The binder covers a mostly helical surface of a PepSY domain-containing protein from Vibrio. The site spans neighbouring helices and a connecting loop, and mixes hydrophobic side chains with polar and charged ones. All structures and binding outcomes described here are computed, and none comes from an experiment.

Target sequence: MKAIIAVVSVCMSLSAYAMTDQDICEAYGVAIASNSTHDQVHFFDEIRYRIENKSWSLSSEECNNLSMEAKYEFDVDLMIEMGTD

Starting antibody Fv: VH: EVQLVESGGGLVQPGGSLRLSCAASGFTLGDFAMNWVRQAPGKGLEWVGEIANKNGEGTTHYAESVKGRFTISRDDSKNSLYLQMNSLKTEDTAVYYCARPGRDPYSYYGKHLGESPWGQGTTVTVSS VL: DIVMTQTPLSLSVTPGQPASISCKSSQSVTFFLGITLLNWVLQKPGQSPQRLIYEASNRDSGVPDRFSGSGSGTDFTLKISRVEAEDVGVYYCMQIYDNTTFGQGTKLEIK

Modelled complex:
């Protein structure tokens, strides 16, 4: 949990050029899983910028898969934490 | 103030060459993809080609009608965009615009949301 | 390449009346999460083109609120709720999803 939250926090504190396209898709997935509207808007805007400026390298399907995988990993970590009481 | 100024247009014979320039001010050119767009007399807008920003490694793409004859380049140290036009044809006669189609990357808090500059255009005439 | 088809190609409108312009793309111009790479551009007589709408529905700074854009996927609409004399010119839809292509243009005139 703290490592996932720390990754999202680091993304917010770094300029957009420091993250790969993959990192952004994954961070977006975590933002969904953690119900962070602020982070969702932030990473959505970065995807938008990169697509518009022809620097985005992932297909729509690739980014969706990365986001969903990161969301799943976050959800599983939360379930494990709750299960260990 | 965000501004684009094209130059280098003129009269050239078929088969000739011409180099257009686009000087950018008020923004860092390297952060943005740039387009060349042309408009033949009495016609609509036609995309000529694009060059990606620095993160896109300056990758270029061209309309089929100009591919192999036109080359887009940028010199980010001079904040300038170029269009090298070779093997010119009469159908290349047009006003040529440079344009920034994207928007400010930092629209989240402090931004230039309304800025998508087009230059004033430079006229190229290809005629015998 | 993505073909952009505008209708109508010409409009003649009485001042104060609404206008509506349709733009259809030959394939989707919408990316992951609904990022719609569709702009509307106006070229007033004797002027360079200027962007009015970005991402299908967002007005650029300084664009009056009588202009509104809508649509997603392949079907897009630009509406002017109340046409004014300054609105004359040629309106283009423009996709930036895969290369850039323009619609044919719609000439708006005052009747």
């Amino acid at each position: 949990m703290k490592a996932i939250i720390a990754v999202v926090s680091v993304c917010m504190s770094l300029s957009a050029y420091a993250m790969t396209d993959q990192d952004i898709c994954e961070a977006y997935g975590v933002a969904i899983a953690s119900n962070s509207t602020h982070d969702q808007v932030h990473f959505f805007d970065e995807i938008r910028y990169r697509i518009e400026n022809k620097s985005w390298s992932l297909s729509s399907e690739e980014c969706n898969n990365l986001s969903m995988e990161a969301k799943y990993e976050f959800d599983v970590d939360l379930m494990i934490e709750m299960g260990t009481d | 103030e965000v501004q684009l100024v094209e130059s280098g247009g003129g009269l050239v014979q078929p088969g000739g060459s011409l180099r257009l320039s686009c000087a950018a001010s008020g923004f860092t050119l390297g952060d943005f993809a740039m387009n060349w767009v042309r408009q033949a007399p009495g016609k609509g807008l036609e995309w000529v080609g694009e060059i990606a920003n620095k993160n896109g490694e300056g990758t270029t793409h061209y309309a089929e009608s100009v591919k192999g004859r036109f080359t887009i380049s940028r010199d980010d140290s001079k904040n300038s965009l170029y269009l090298q036009m070779n093997s010119l044809k009469t159908e290349d006669t047009a006003v040529y615009y440079c344009a920034r189609p994207g928007r400010d990357p930092y629209s989240y808090y402090g931004k230039h949301l309304g800025e998508s500059p087009w230059g004033q255009g430079t006229t190229v005439t290809v005629s015998s | 390449d993505i073909v952009m088809t505008q209708t109508p190609l010409s409009l003649s409108v009485t001042p104060g009346q609404p206008a509506s312009i349709s733009c259809k793309s030959s394939q989707s111009v919408t990316f992951f999460l609904g990022i719609t790479l569709l702009n509307w551009v106006l070229q007033k007589p004797g002027q360079s083109p200027q962007r009015l709408i970005y991402e299908a529905s967002n007005r650029d700074s300084g664009v009056p609120d009588r202009f509104s854009g809508s649509g997603s996927g392949t079907d897009f609409t630009l509406k002017i709720s109340r046409v004014e004399a300054e609105d004359v010119g040629v309106y283009y839809c423009m996709q930036i999803y895969d290369n850039t292509t323009f619609g044919q243009g719609t000439k708006l005139e005052i009747k």

Numbering is sequential along each chain and follows no antibody scheme. Binder residues are marked heavy or light, and unmarked residues belong to the target. Each trial is compared with the current lead, initially the starting Fv.

Trial 1, light F31P + light I96T, leaves predicted affinity about the same. In CDR-L1, light F31 lies against target I47, I51, W56, S59 and S60, whereas proline makes only a backbone hydrogen bond to S60. Nearby, light L33 leaves Y28 and F44, and light F32 trades N64 for F44. The CDR-L3 threonine keeps the backbone hydrogen bond that isoleucine makes to K54. The contacts do not explain why so much lost packing costs so little, and neither swap is kept.

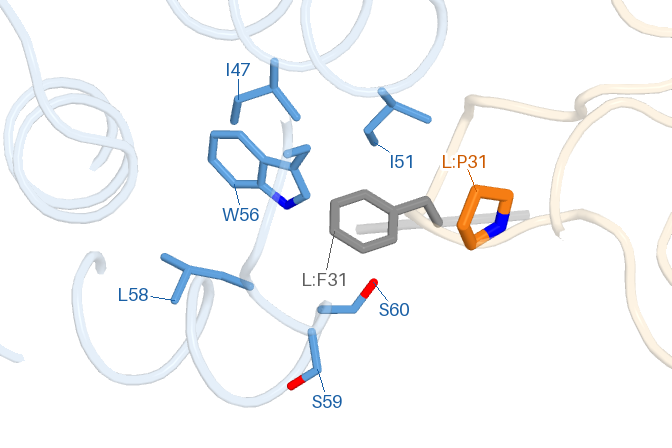
Light F31P beside target I47, I51, W56, S59 and S60, with the old side chain in gray, the new one in orange and target residues in blue. Each close-up shows one of several predicted models, with close polar atoms joined by dashes; a bond that most other predictions lack is treated as absent in the text.

In trial 2, heavy E50R + light L37Q is predicted to weaken binding. Heavy E50 in CDR-H2 forms a salt bridge with target K54, and light L37 in CDR-L1 rests on I51. The variant cannot be placed reliably, so any explanation is an inference: arginine would face a like charge, and glutamine would put a polar amide against a hydrophobic side chain. The current lead stands.

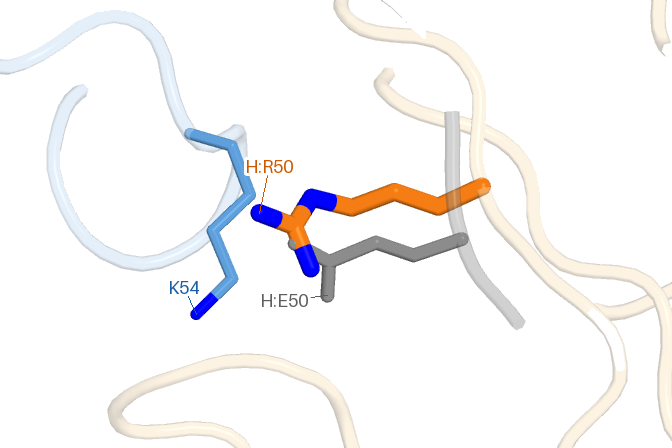
Heavy E50R and target K54.

With heavy A33Q + light I35M, trial 3 ranks far lower. Heavy A33 in CDR-H1 sits against target N53 and makes a backbone hydrogen bond to it, while light I35 in CDR-L1 contacts F44, I47 and R48. No dependable model of the new complex emerges. Glutamine may be too large for the close approach that alanine allows, although the methionine could also contribute. Both swaps are dropped.

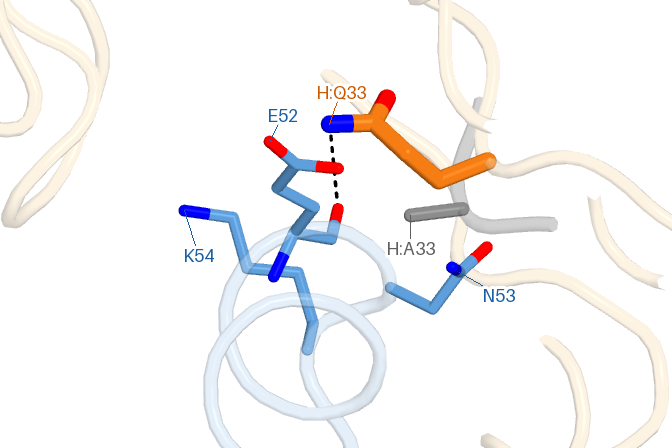
Heavy A33Q near target E52, N53 and K54.

Trial 4 introduces heavy A33V + light I35L, and the modelled interaction gets weaker. The binding geometry is again uncertain, leaving the fate of the contacts with target N53, F44, I47 and R48 unknown. Both swaps preserve hydrophobic character, which suggests that shape matters at one or both sites: valine adds bulk next to the backbone, and leucine moves a branch outward. The current lead is unchanged.

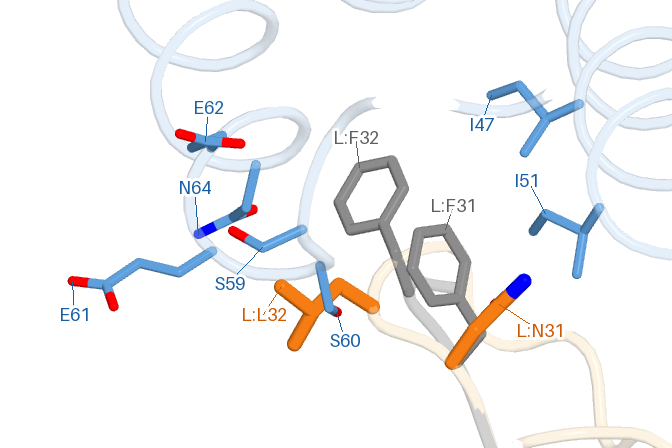
Light F32L + light F31N, laid onto the earlier design's pose, with target I47, I51, S59, S60 and N64.

That close-up aside, the trials are best followed with their swaps restated in the order tried. Trial 4 proper is light F31N + light F32L, for which predicted affinity falls sharply, and heavy A33V + light I35L is trial 5. The two CDR-L1 phenylalanines cover a broad patch, light F31 reaching I47, I51 and W56, and light F32 reaching Y28, S60, C63 and N64. Without them no reliable pose is found, plausibly because too much hydrophobic surface is removed at once. Neither pair is kept.

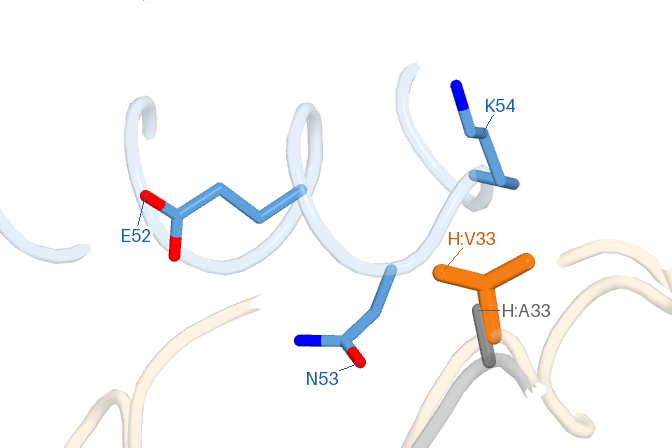
Heavy A33V from trial 5, laid onto the earlier design's pose, with target E52, N53 and K54.

Trial 6, heavy D31W + light L33V, ranks about level with the current lead. Tryptophan in CDR-H1 retains the aspartate's backbone hydrogen bond to target Y49, and valine in CDR-L1 touches Y28 and F44 as leucine does. Light F32 gains packing against I47 and loses it against S60. A backbone bond can survive a very different side chain, which may account for the tolerance. The swaps are not carried forward.

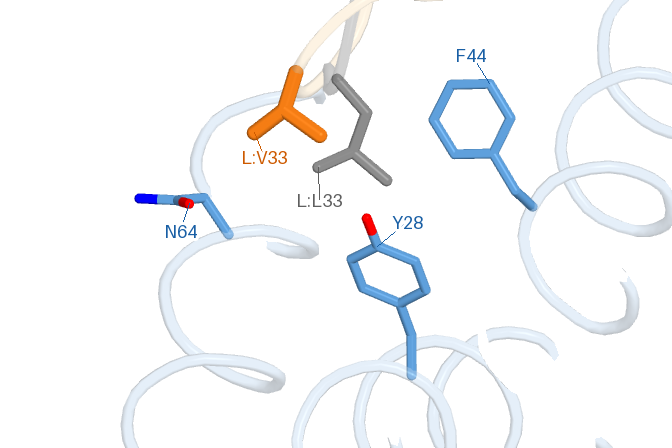
Light L33V with target Y28, F44 and N64.

In trial 7, heavy N55G + heavy R103D is predicted to strengthen binding. Heavy R103 in CDR-H3 forms a salt bridge with target E52 but lies close to the positive R48. Aspartate reverses this arrangement, pairing with R48 and sitting near the negative E52, to which it makes a backbone hydrogen bond. Heavy position 55 in CDR-H2 only grazes S55 before and after. New hydrogen bonds link heavy Y106 to E46 and, through backbone, light D98 to K54. The gain cannot be assigned to either swap alone, and both enter the current lead.

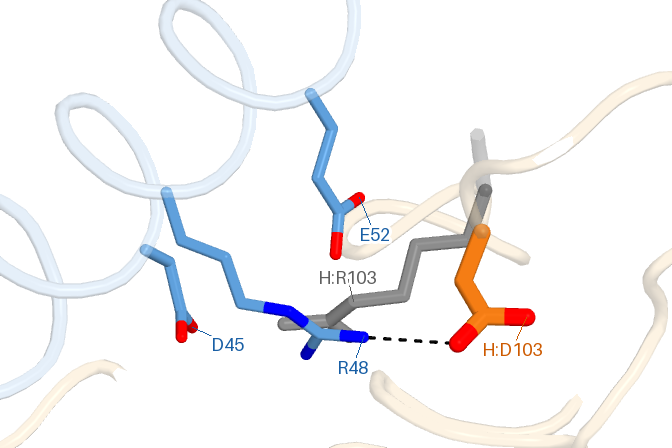
Heavy R103D among target D45, R48 and E52.

Trial 8 makes heavy D103R + heavy Y106V, and the modelled interface improves. The restored arginine gives up the salt bridge to target R48, but lies along R48, Y49 and E52 and makes backbone hydrogen bonds to E52 and N53. Further along CDR-H3, valine replaces the tyrosine's hydrogen bonds to E46 with packing against D45 and E46. Heavy A33 also reaches K54, while light D98 loses its bond there. The smaller valine may let the loop settle more closely on the helix. The current lead now differs from the start by heavy N55G + heavy Y106V.

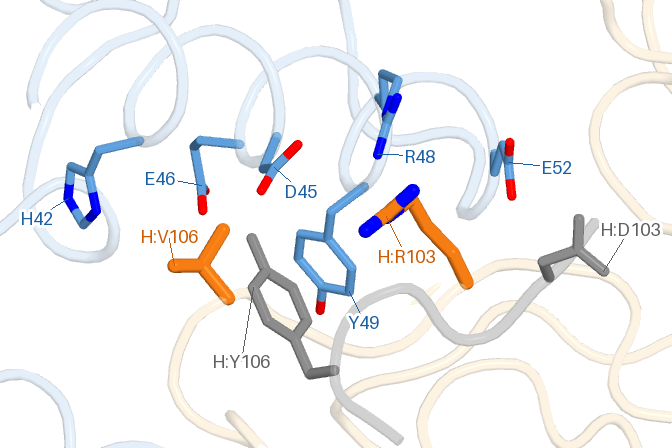
Heavy D103R + heavy Y106V with target D45, E46, R48, Y49 and E52.

Heavy V106Q + heavy K111Q, in trial 9, makes the modelled interaction much weaker. The valine's packing against target D45 and E46 disappears, and glutamine finds no lasting contact in its place. Heavy position 111 has no stable contact in either form. The binder shifts, and heavy R103 loses its backbone hydrogen bonds to E52 and N53, although light F31 gains some packing. This is consistent with valine helping to seat CDR-H3, and the current lead is retained.

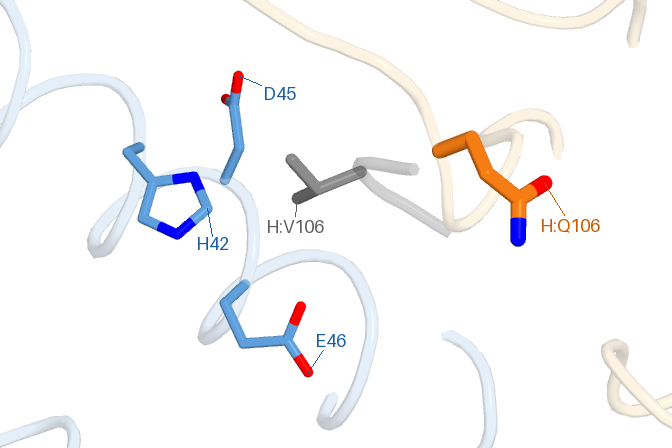
Heavy V106Q near target H42, D45 and E46.

Trial 10 pairs heavy V106N + light I35Q, and predicted affinity falls steeply. Both swaps replace a branched hydrophobic side chain with an amide, one at target D45 and E46, the other at F44 and R48. The variant has no trustworthy pose, but weaker packing from both chains is a reasonable inference. It is set aside.

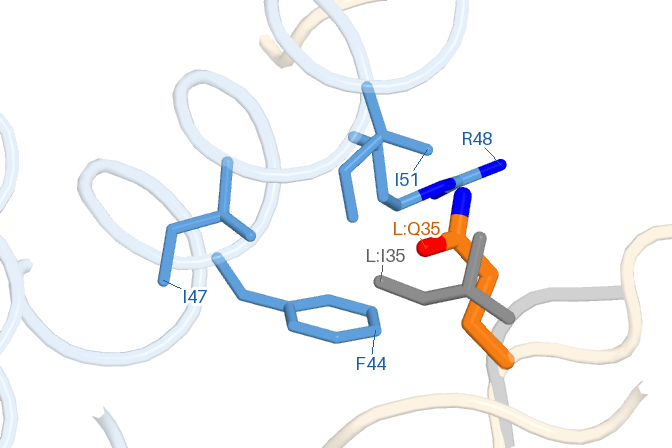
Light I35Q with target F44, I47, R48 and I51.

Under heavy F32T + heavy R103K, trial 11, the modelled interface deteriorates markedly. Lysine keeps the positive charge near target R48 and the backbone hydrogen bond to E52, but lacks the arginine's packing and its bond to N53. Heavy V106 also comes away from D45 and E46. Heavy position 32 in CDR-H1 hardly reaches target N53 with either side chain, so any cost there may come from lost support within the antibody. Neither swap is adopted.

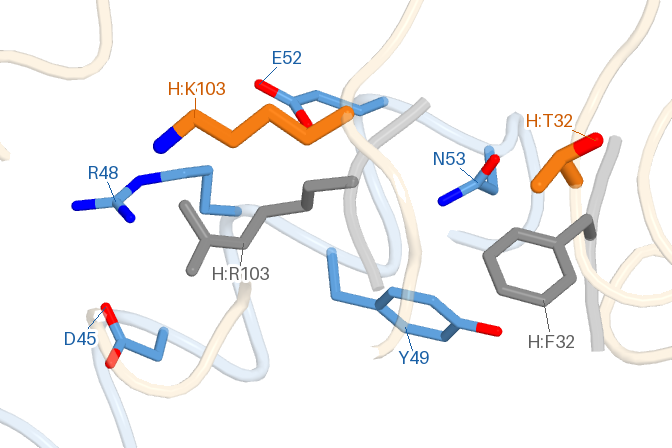
Heavy R103K + heavy F32T with target D45, R48, Y49, E52 and N53.

Trial 12, heavy R103M + light I35Y, brings no clear change in predicted binding. Methionine preserves the arginine's packing and backbone hydrogen bonds, adds target D45 and removes the like charge beside R48. Tyrosine keeps the isoleucine's contacts with F44 and R48, reaches I51 and hydrogen-bonds to E52. Losses elsewhere, including the hydrogen bond from heavy N53 to target S55, may offset these additions. A charge at heavy position 103 appears dispensable in this pairing, but the current lead stays.

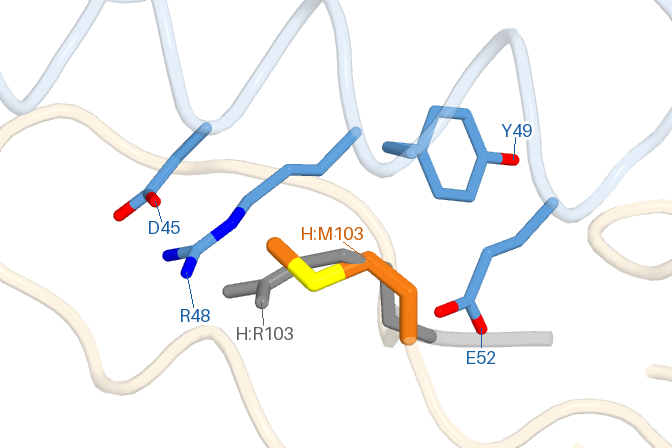
Heavy R103M among target D45, R48, Y49 and E52.

In trial 13, heavy F32S + heavy G56A ranks far lower. Heavy F32 only brushes target N53, heavy G56 in CDR-H2 only brushes K54 and S55, and the variant cannot be positioned with confidence. Direct contacts therefore do not explain the result. The phenylalanine may brace its loop, or the glycine may permit a turn that alanine disfavors. Both original residues remain.

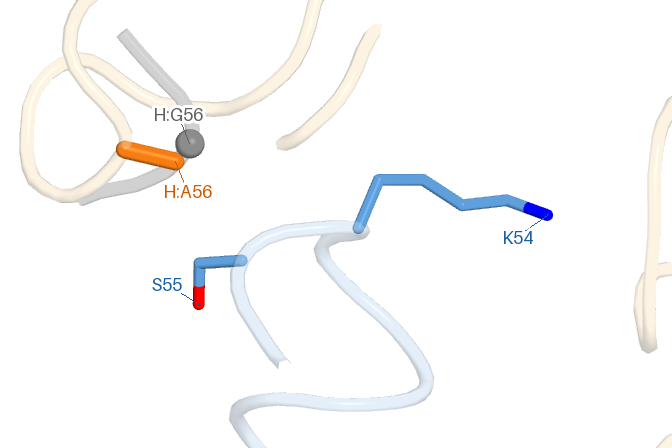
Heavy G56A beside target K54 and S55.

Trial 14 applies heavy V106Y + light D60A, and predicted affinity falls. The returning tyrosine makes no lasting contact where valine meets target D45 and E46, and heavy R103 loses its packing against E52 and its backbone hydrogen bond to N53. Light position 60 in CDR-L2 has no stable target contact either way. The heavy swap is thus the likelier cause, though it is not tested alone. The current lead holds.

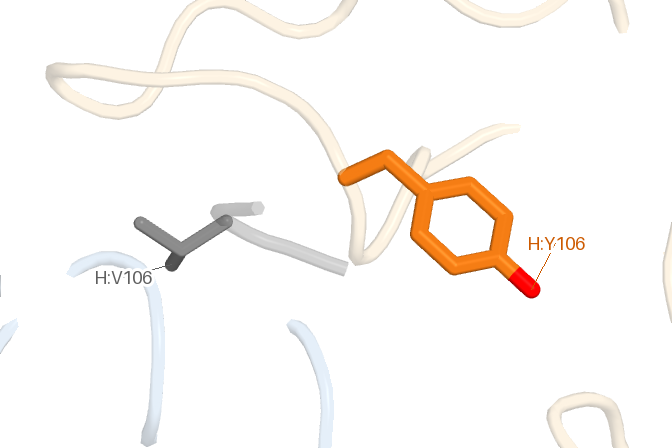
Heavy V106Y, with the old binder laid onto the new pose and no target residue near enough to be drawn.

With light F32M + light N99Q in trial 15, the modelled interaction gets stronger. In the current lead, light F32 touches target I47, S60 and C63. Methionine leaves I47, keeps the others, extends to Y28, F44 and N64, and makes a backbone hydrogen bond to S60. Its flexible chain may fit this patch better than a rigid ring. Light L33 withdraws from Y28 and F44, light F31 gains I47 and S59, and heavy R103 forms a salt bridge with E52. In CDR-L3, glutamine just grazes K54, where asparagine has no stable contact. Both swaps are carried forward, their separate shares unresolved.

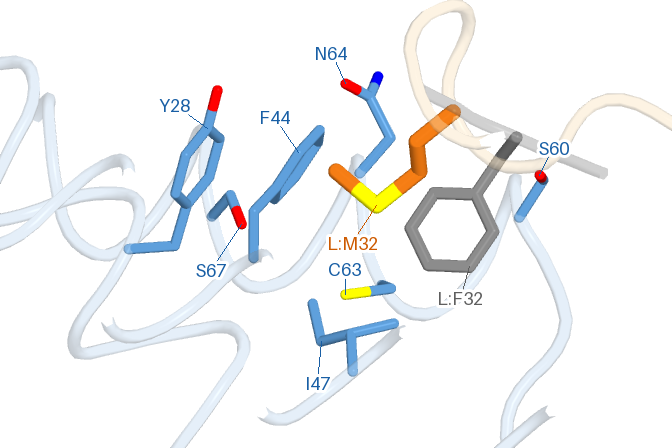
Light F32M with target Y28, F44, I47, S60, C63 and N64.

Trial 16, heavy V106H + light M32Y, is predicted to weaken binding greatly. Histidine loses the valine's hold on target D45 and E46, and heavy R103 no longer lies against Y49 and E52. Tyrosine retains S60, C63 and N64 and adds a hydrogen bond to S67, but cedes Y28 and F44 to light L33. The new polar bond apparently cannot make up for the lost packing, and neither swap is kept.

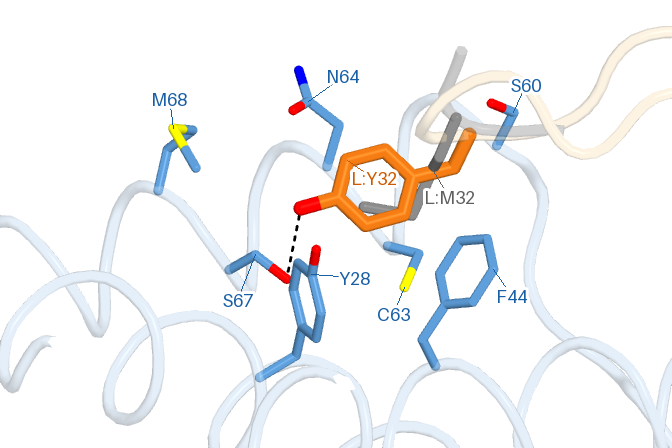
Light M32Y with target Y28, F44, S60, C63, N64 and S67.

The best design of the series is that of trial 15, which carries heavy N55G + heavy Y106V + light F32M + light N99Q. It ranks far higher than the start, and its interface is predicted with confidence.

Final Fv: VH: EVQLVESGGGLVQPGGSLRLSCAASGFTLGDFAMNWVRQAPGKGLEWVGEIANKGGEGTTHYAESVKGRFTISRDDSKNSLYLQMNSLKTEDTAVYYCARPGRDPVSYYGKHLGESPWGQGTTVTVSS VL: DIVMTQTPLSLSVTPGQPASISCKSSQSVTFMLGITLLNWVLQKPGQSPQRLIYEASNRDSGVPDRFSGSGSGTDFTLKISRVEAEDVGVYYCMQIYDQTTFGQGTKLEIK

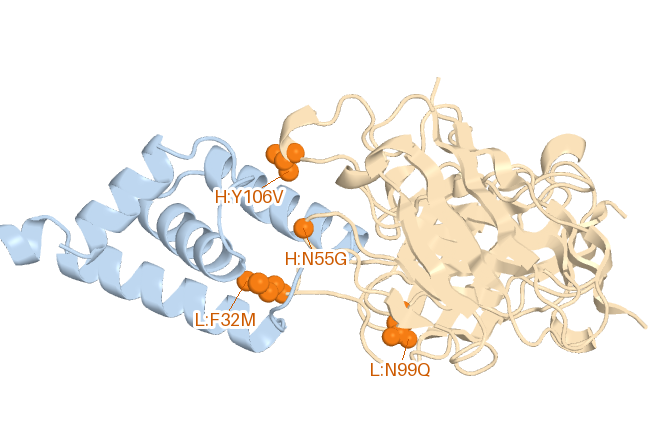
The whole final complex, with the target in pale blue, the binder in pale orange and side chains that differ from the start as orange spheres.

The predictions favor a binder that covers the target's hydrophobic patch with CDR-L1: phenylalanine at light 31 against I47, I51 and W56, methionine at light 32 against Y28, F44 and C63, isoleucine at light 35 against F44, I47 and R48, and leucine at light 37 against I51. Proline at light 31 and tyrosine at light 35 are tolerated in the pairings tried. In CDR-H3, they favor a compact valine at heavy 106 against D45 and E46, and arginine or methionine at heavy 103 lying along R48, Y49 and E52. The best model also keeps a small alanine at heavy 33 against target N53, and salt bridges from heavy E50 to K54 and from light E55 to R48.

Because every swap is tried with a partner, the warnings are inferences. The predictions disfavor larger residues at heavy 33, a positive charge at heavy 50, amide or aromatic side chains at heavy 106, and glutamine at light 35 or light 37. They also disfavor removing both CDR-L1 phenylalanines together, and replacing heavy F32 with a small polar residue, even though it scarcely meets the target.